The target is a GyrI-like domain-containing protein from Paludibaculum, possibly one domain of it: MPEPTLLTLAPQPALVIRATTAPDQIAAVLHRCLPAVWQCAVARGATISGAPFTRYLQFDEQGLMEIEVGMPVLEAVEGQDPVQAVELPGGPCATLVHEGVYERLPATHMALDEWLESKGRQPAGPRWESYVTDPGNTPDPSDWRTLLAQPLVPE

The starting design is a 76-residue minibinder: RRLSMREFLKMRLFANLKSLLERAGEVVDDEVLERIVELLTNGDADAAERLVRRHFPNAPDEVLEIVEDFRRRQRR

Here is the predicted structure of the unmutated complex.
């Protein structure tokens, strides 16, 4: 498994839909919402600049989560209901590549948390995961890649 | 009240393991699986594996891969 990387990110404009869902429904939320995000980008003349992502905002005690699902764009554009324009934060960040099927993501998220604790670094807001490979175009799940990104409090 | 990321990830891990075990034909005792998740997340992947093998003899490779994910990290 790859090691985490510390780097500095530029702020990243994005288009998202906010949703509340159970964890086993993330794929369904993406499937339903990403076409609307894409259509908003086209309507606004925006260029999609990277992989679709899920950003984890909050979790409740029933196991539901408040998330943003969406796509980064090269330059900020206005949203079109229900699509909202947001900016993913720039600044210090830790990243970790997850390899393989999505069922193993919790272990990778926990590995990132343990690594950050070992380095004395603190999270500074919601984490997101970007689906670098498309399962539809990547038939062997061992080739799937998901990039975790955790903004950090500066040192 | 809101859950921490850690509590949330434990719930995801539980749900993922349960689904994998049930798809493999195992009957899952939730209390046993909760114990396995607690052992994994508290740094005792060896004990977790022993419980998996004792209680779920038909556990699919995907479950054992998850246990190994935790073992590799717990050696640090």
């Amino acid at each position: 498994m790859p090691e985490p990387t510390l780097l500095t990110l530029a702020p990243q404009p994005a288009l998202v839909i906010r949703a509340t869902t159970a964890p086993d429904q993330i794929a369904a939320v993406l499937h339903r919402c990403l076409p609307a995000v894409w259509q908003c980008a086209v309507a606004r003349g925006a260029t999609i600049s990277g992989a679709p992502f899920t950003r984890y905002l909050q979790f409740d005690e029933q196991g539901l989560m408040e998330i943003e699902v969406g796509m980064p764009v090269l330059e900020a554009v206005e949203g079109q209901d229900p699509v909202q324009a947001v900016e993913l934060p720039g600044g210090p960040c830790a990243t970790l590549v997850h390899e393989g099927v999505y069922e193993r993501l919790p272990a990778t998220h926990m590995a990132l948390d343990e690594w950050l604790e070992s380095k004395g670094r603190q999270p500074a807001g919601p984490r997101w995961e970007s689906y670098v490979t498309d399962p539809g175009n990547t038939p062997d799940p061992s080739d799937w890649r998901t990039l975790l990104a955790q903004p950090l409090v500066p040192e | 009240r809101r859950l921490s990321m850690r509590e949330f990830l434990k719930m995801r891990l539980f749900a993922n393991l349960k689904s994998l075990l049930e798809r493999a034909g195992e009957v899952v005792d939730d209390e046993v699986l909760e114990r396995i998740v607690e052992l994994l997340t508290n740094g005792d992947a060896d004990a977790a594996e022993r419980l998996v093998r004792r209680h779920f003899p038909n556990a699919p490779d995907e479950v054992l891969e998850i246990v190994e994910d935790f073992r590799r990290r717990q050696r640090r």

The site has two sides. The binder's opening loop runs along target Q58 to E61, its fourth helix lies against the helical stretch around target R104 to A111, and its first helix reaches both. All structures and binding outcomes here are predicted, and none is measured. Each mutant is built from the current lead, initially the starting design, and compared with it. Swapped residues always belong to the binder, and the partners they touch belong to the target.

The first mutant is L9→M + R12→L, in the first helix. L9 rests on H109 and M110, while R12 touches P23 and P106 and hydrogen-bonds to Y56. This variant probably binds about as strongly as the start, which remains the lead. M9 adds P106, and L12 keeps both prolines without the hydrogen bond. Either that bond matters little or the extra packing offsets its loss.

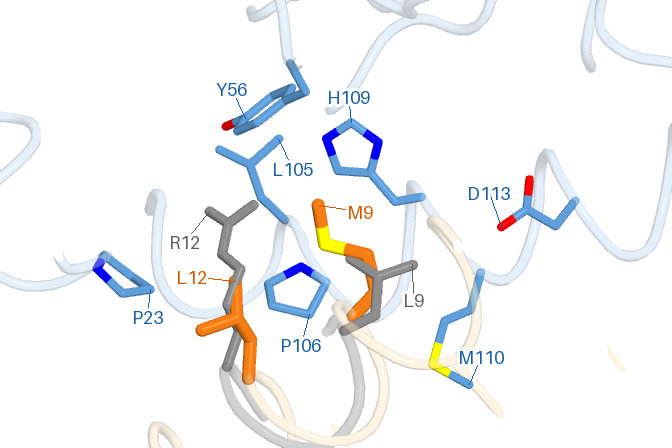
R12→L and L9→M near target P23, Y56, P106 and H109, with old side chains gray, new ones orange and target residues blue. These views use one predicted model apiece and draw its polar contacts as dashes; some don't hold up in repeat predictions, and the text doesn't count them.

Next is L3→M + S4→M + M5→L + R73→E. L3 forms a backbone hydrogen bond with F59, which S4 grazes and M5 touches, and R73 bonds to the backbone of A107. After these swaps, the binder is predicted to hold on more loosely. M4 meets F59 and L5 moves to Y56 and R127, but M3 lets go and E73 loses the hydrogen bond. A loosened opening loop is one plausible cause.

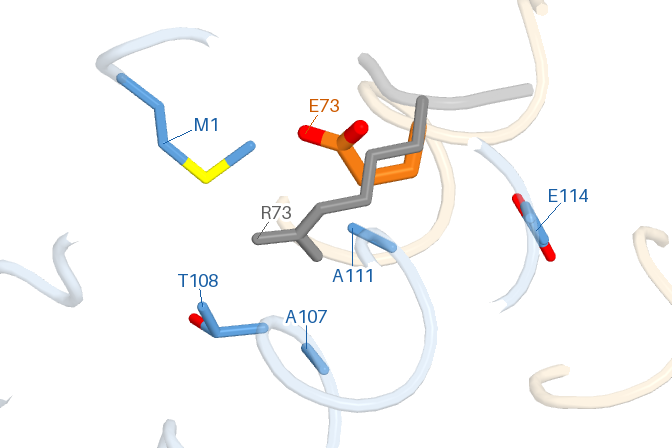
R73→E near target M1, A107, A111 and E114.

S4→N + M11→W changes the loop serine beside F59 and a first-helix methionine lying against G63. Once both are in the sequence, affinity is expected to be much lower. The new residues keep the same partners, so the contacts do not explain the drop, though tryptophan may be too bulky here.

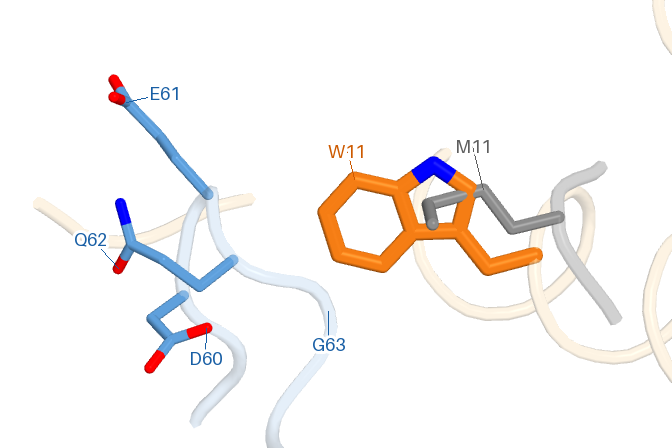
M11→W beside target D60 to G63.

L9→V + E65→D shortens the leucine on H109 and M110 and a fourth-helix glutamate that skims R104. Per the model, the pair probably leaves affinity about where it was. V9 keeps its partners and adds P106, while D65 stays marginal. Position 9 seems to accept hydrophobic side chains of several shapes.

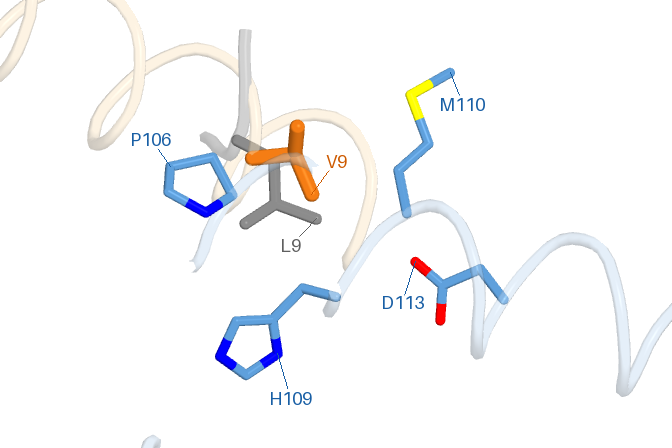
L9→V among target P106, H109 and M110.

D69→G + R76→I replaces two charged residues: D69, in the fourth helix, forms a salt bridge with R104, and the terminal R76 forms one with E3. For predicted binding, the pair is strongly detrimental. I76 finds M1, P4 and W115, but G69 has no lasting partner, and binder R23 also loses its bridge to target E103. Lost charge pairing may be responsible, as may glycine's tendency to weaken helices.

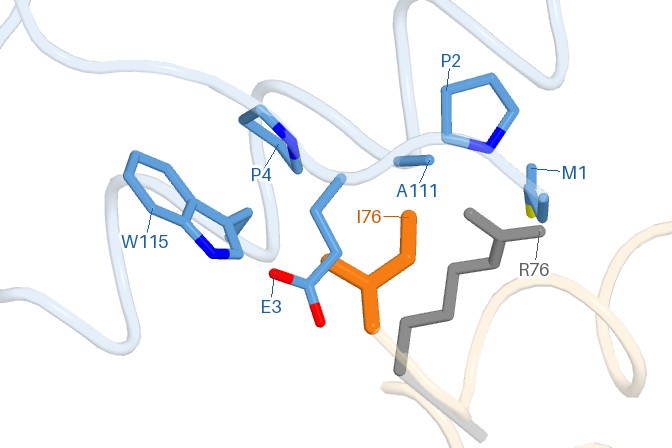
R76→I near target M1, E3, P4 and W115, with the old binder laid onto the new pose.

R73→L acts alone on the fourth-helix arginine that touches M1 and A111 and bonds to the A107 backbone. This variant is predicted to bind more strongly, and it becomes the current lead. L73 settles against M110 and A111, and binder I66 now reaches target E103. Methionine and alanine offer a nonpolar surface, which probably suits leucine better than a charged side chain.

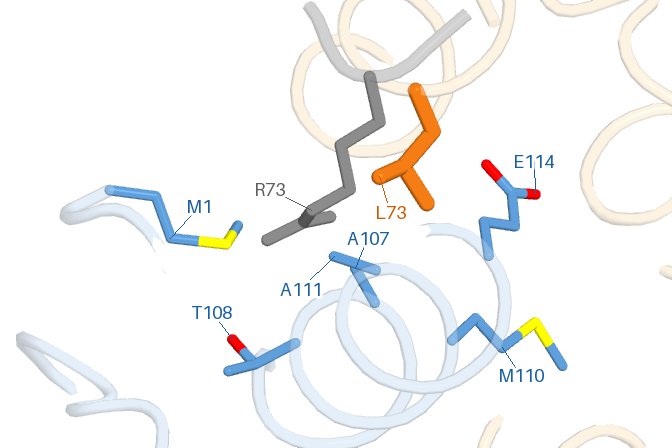
R73→L near target A107, M110 and A111.

S4→T adds a methyl group to the loop residue at the edge of F59. With it, the modelled binder holds on about as tightly as the current lead, so the swap is set aside. T4 is just as peripheral as the serine.

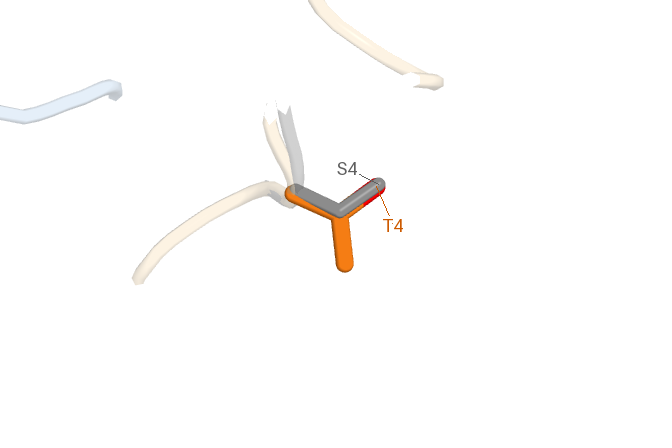
S4→T, with no target residue close enough to draw.

M5→F + M11→L replaces two first-helix methionines, the first now touching F59 and R127, the second G63. With both in place, computed affinity is higher, and this mutant becomes the current lead. F5 spans Y56, F59, H109 and R127, while L11 only brushes P23 and G63. A ring among aromatic neighbours is a tempting explanation, but a double swap cannot show which half helps.

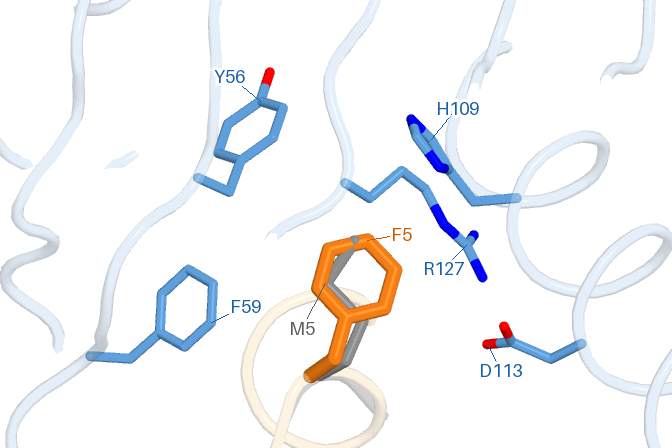
M5→F among target Y56, F59, H109 and R127.

S19→G removes a first-helix side chain that has no lasting partner. The model suggests that this hardly alters affinity, and the lead stands. G19 makes no steady contact either, as befits a position outside the interface.

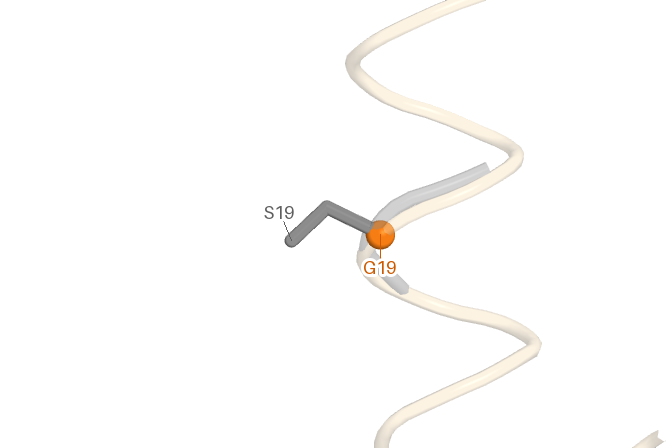
S19→G, with no target residue within drawing range.

L9→M + N16→G alters the leucine on H109 and M110 and a first-helix asparagine hydrogen-bonded to the backbone of E103. For modelled binding, the pair is roughly neutral. M9 trades M110 for P106, and G16 scarcely reaches E103. A new salt bridge from binder E65 to target R104 may make up for the missing hydrogen bond.

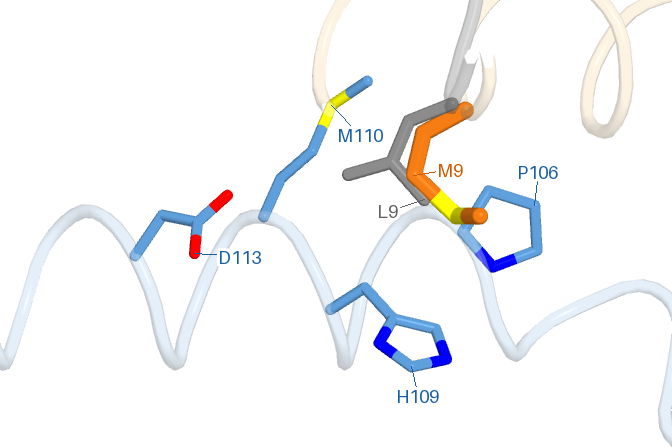
L9→M near target P106, H109 and M110.

In R2→L + L11→I, the loop arginine starts out hydrogen-bonded to Q58, and the leucine lightly touches P23 and G63. The variant is expected to bind about as strongly as the lead, which stays. L2 still leans on Q58 and I11 rests on P23, so the hydrogen bond to Q58 looks dispensable.

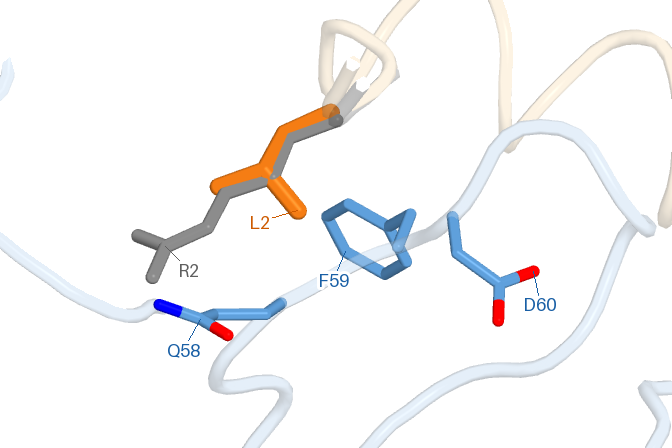
R2→L beside target Q58, F59 and D60.

N16→Y puts an aromatic ring where asparagine bonds to the E103 backbone. After this swap, the predicted grip is looser than the current lead's. Y16 touches E103 and R104, but the binder shifts, and its F8 and R12 both lose their contacts with target Y56. Since glycine is tolerated here alongside L9→M, bulk is a likelier cause than the lost bond alone.

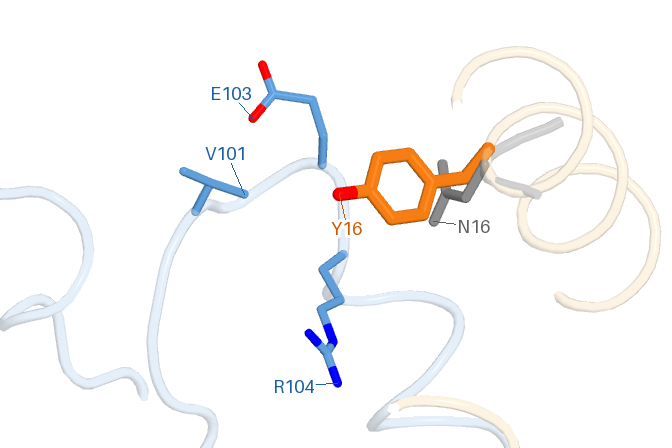
N16→Y near target V101, E103 and R104, with the old binder laid onto the new pose.

R2→L + L3→R + F5→H + L13→Q spans the loop and first helix. R2 holds Q58, L3 lies along F59 to E61, F5 sits among the aromatics, and L13 touches P106. Once these are in, predicted affinity is lower. H5 hydrogen-bonds to D113 and R127 and Q13 keeps P106, but L2 leaves Q58 and R3 has no stable partner. The loop's lost backbone pairing is again a suspect.

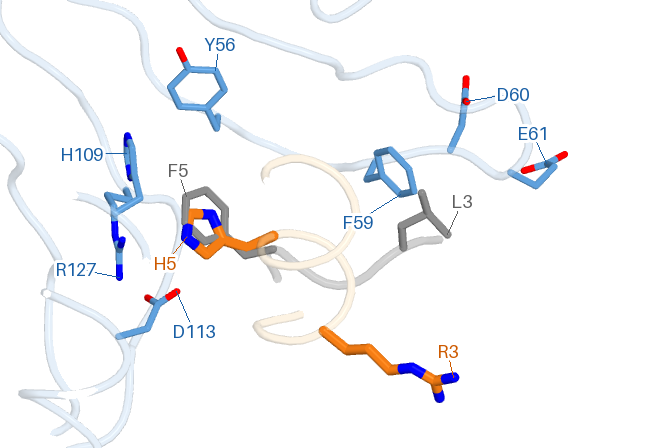
F5→H and L3→R near target F59, E61, D113 and R127.

F5→M restores the original residue where the ring touches Y56, F59, H109 and R127. Per the model, affinity probably changes little, and the lead keeps F5. M5 touches only F59 and R127, so the ring's extra contacts seem to be worth little. This suggests that M11→L contributes to the earlier gain, despite its light contact.

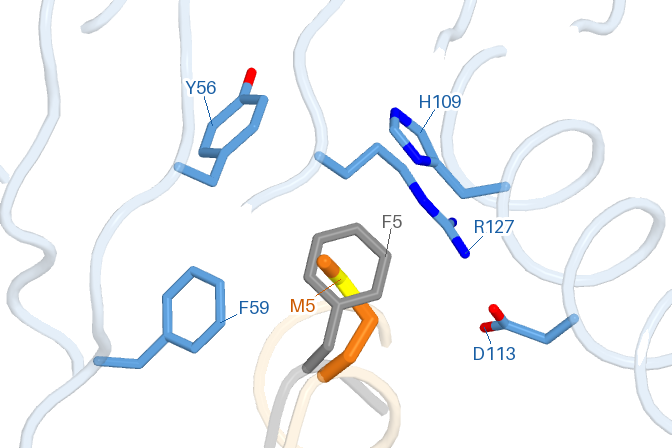
F5→M among target Y56, F59, H109 and R127.

Next comes R1→P + L11→I + N16→S + R72→Y. R1 pairs backbones with E61, L11 skims P23 and G63, N16 bonds to E103, and R72 sits near the similarly charged R104. In the prediction, this set is strongly detrimental. P1 and Y72 have no firm partners, I11 touches P23, and S16 meets E103 without the hydrogen bond. Binder F8 also loses target P23. Several small losses may be adding up.

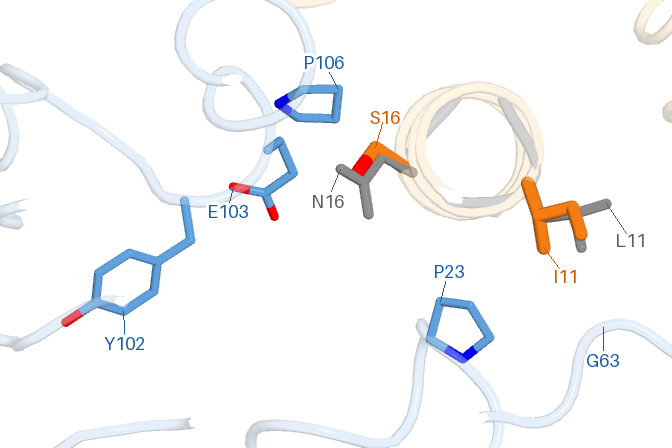
N16→S and L11→I near target P23, G63 and E103.

L3→N + F8→L + R12→W + F70→Q involves both sides of the site. L3 pairs with F59, and F8 sits among P23, Y56, F59 and M65. R12 bonds to Y56 and, in this lead, forms a salt bridge with E129, while F70 covers A107 and M110. The variant is predicted to bind far less strongly. It cannot be placed reliably on the target, so there are no trustworthy contacts to interpret.

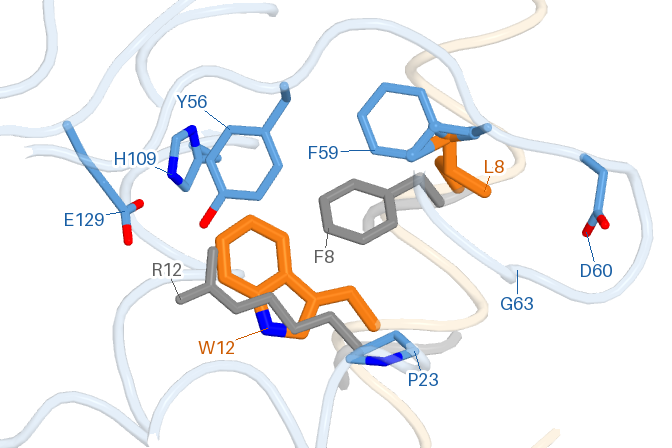
R12→W and F8→L near target P23, Y56, F59 and E129.

R12→M + N16→M exchanges the polar partners of Y56, E129 and E103 for methionines. Afterwards, the modelled binder holds on much more loosely than the current lead. M12 lies against Y56 and P106, and M16 against E103 and P106, with both hydrogen bonds and the salt bridge gone. The cost may come from losing these together, or from a longer side chain at position 16.

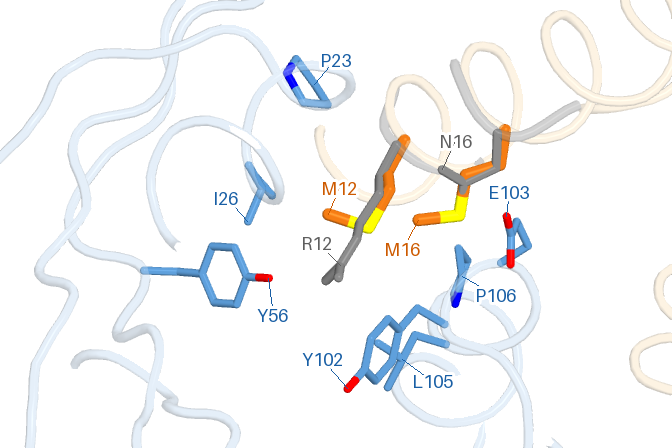
R12→M and N16→M near target Y56, E103 and P106.

In S4→T + F8→M + R12→M + R54→K, F8 and R12 start out sharing P23 and Y56, S4 grazes F59, and R54, in the third helix, has no steady partner. With these in the sequence, computed affinity is higher, making this the current lead. M8 fits against F59, G63 and M65, and M12 against P23 and Y56, while T4 and K54 gain no contacts. Two flexible methionines may share this largely nonpolar surface well, though no single swap can take the credit. Arginine at position 12 is evidently not required.

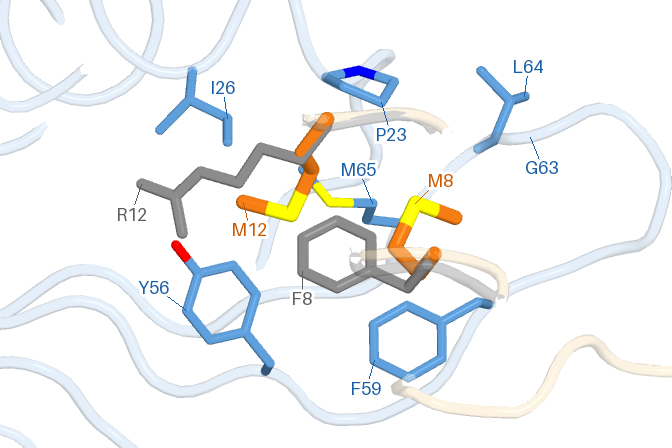
R12→M and F8→M among target P23, Y56, F59, G63 and M65.

L3→F + L33→V + F70→Y + L73→F enlarges three contact residues: L3 along F59 to E61, F70 on A107 and M110, and L73 on A111. L33, in the second helix, has no lasting partner. Per the model, the set probably lowers affinity sharply. F3 keeps the backbone pairing, Y70 bonds to the A107 backbone, F73 spreads over A107, M110, A111 and E114, and V33 stays clear. However, binder L13, A15 and I66 lose target P106, D24 and E103, respectively, so the larger side chains may disturb how the helices sit.

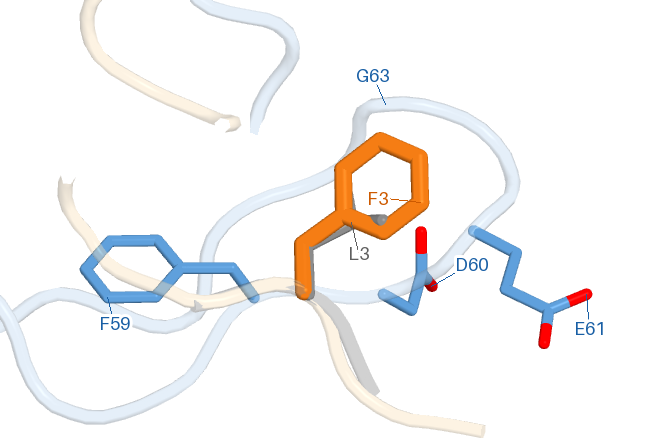
L3→F beside target F59, D60 and E61.

The best design carries S4→T + M5→F + F8→M + M11→L + R12→M + R54→K + R73→L. Its interface is confidently modelled, and it is predicted to bind far better than the start.

Its sequence is: RRLTFREMLKLMLFANLKSLLERAGEVVDDEVLERIVELLTNGDADAAERLVRKHFPNAPDEVLEIVEDFRRLQRR

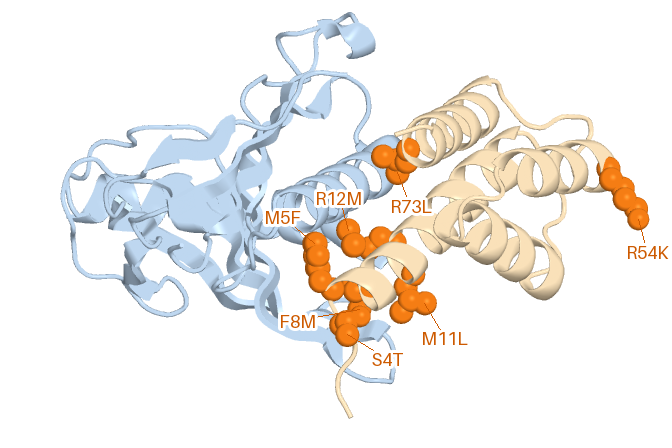
The final complex, with the target pale blue, the binder pale orange and side chains that differ from the start as orange spheres.

Against this target, the predictions favor an opening loop whose backbone pairs with target F59 through a leucine at binder position 3. In the first helix they favor hydrophobic side chains: phenylalanine or methionine at 5, methionines together at 8 and 12 against target F59, M65, P23 and Y56, a medium-sized residue at 9 on target H109, and leucine or isoleucine at 11. In the fourth helix, leucine at 73 beside target A111 is the clearest single gain, with binder F70 retained on target A107 and M110.

Around this nonpolar core, the favored designs keep binder N16 and R23 on target E103, and binder D69 paired with target R104. The predictions disfavor tyrosine at 16. Less certainly, since these come only in combination, they disfavor tryptophan at 11, glycine at 69, polar residues at 3, and enlarging positions 3, 70 and 73 together. Well-fitting side chains of moderate size appear to serve this site better than those that simply touch more of it.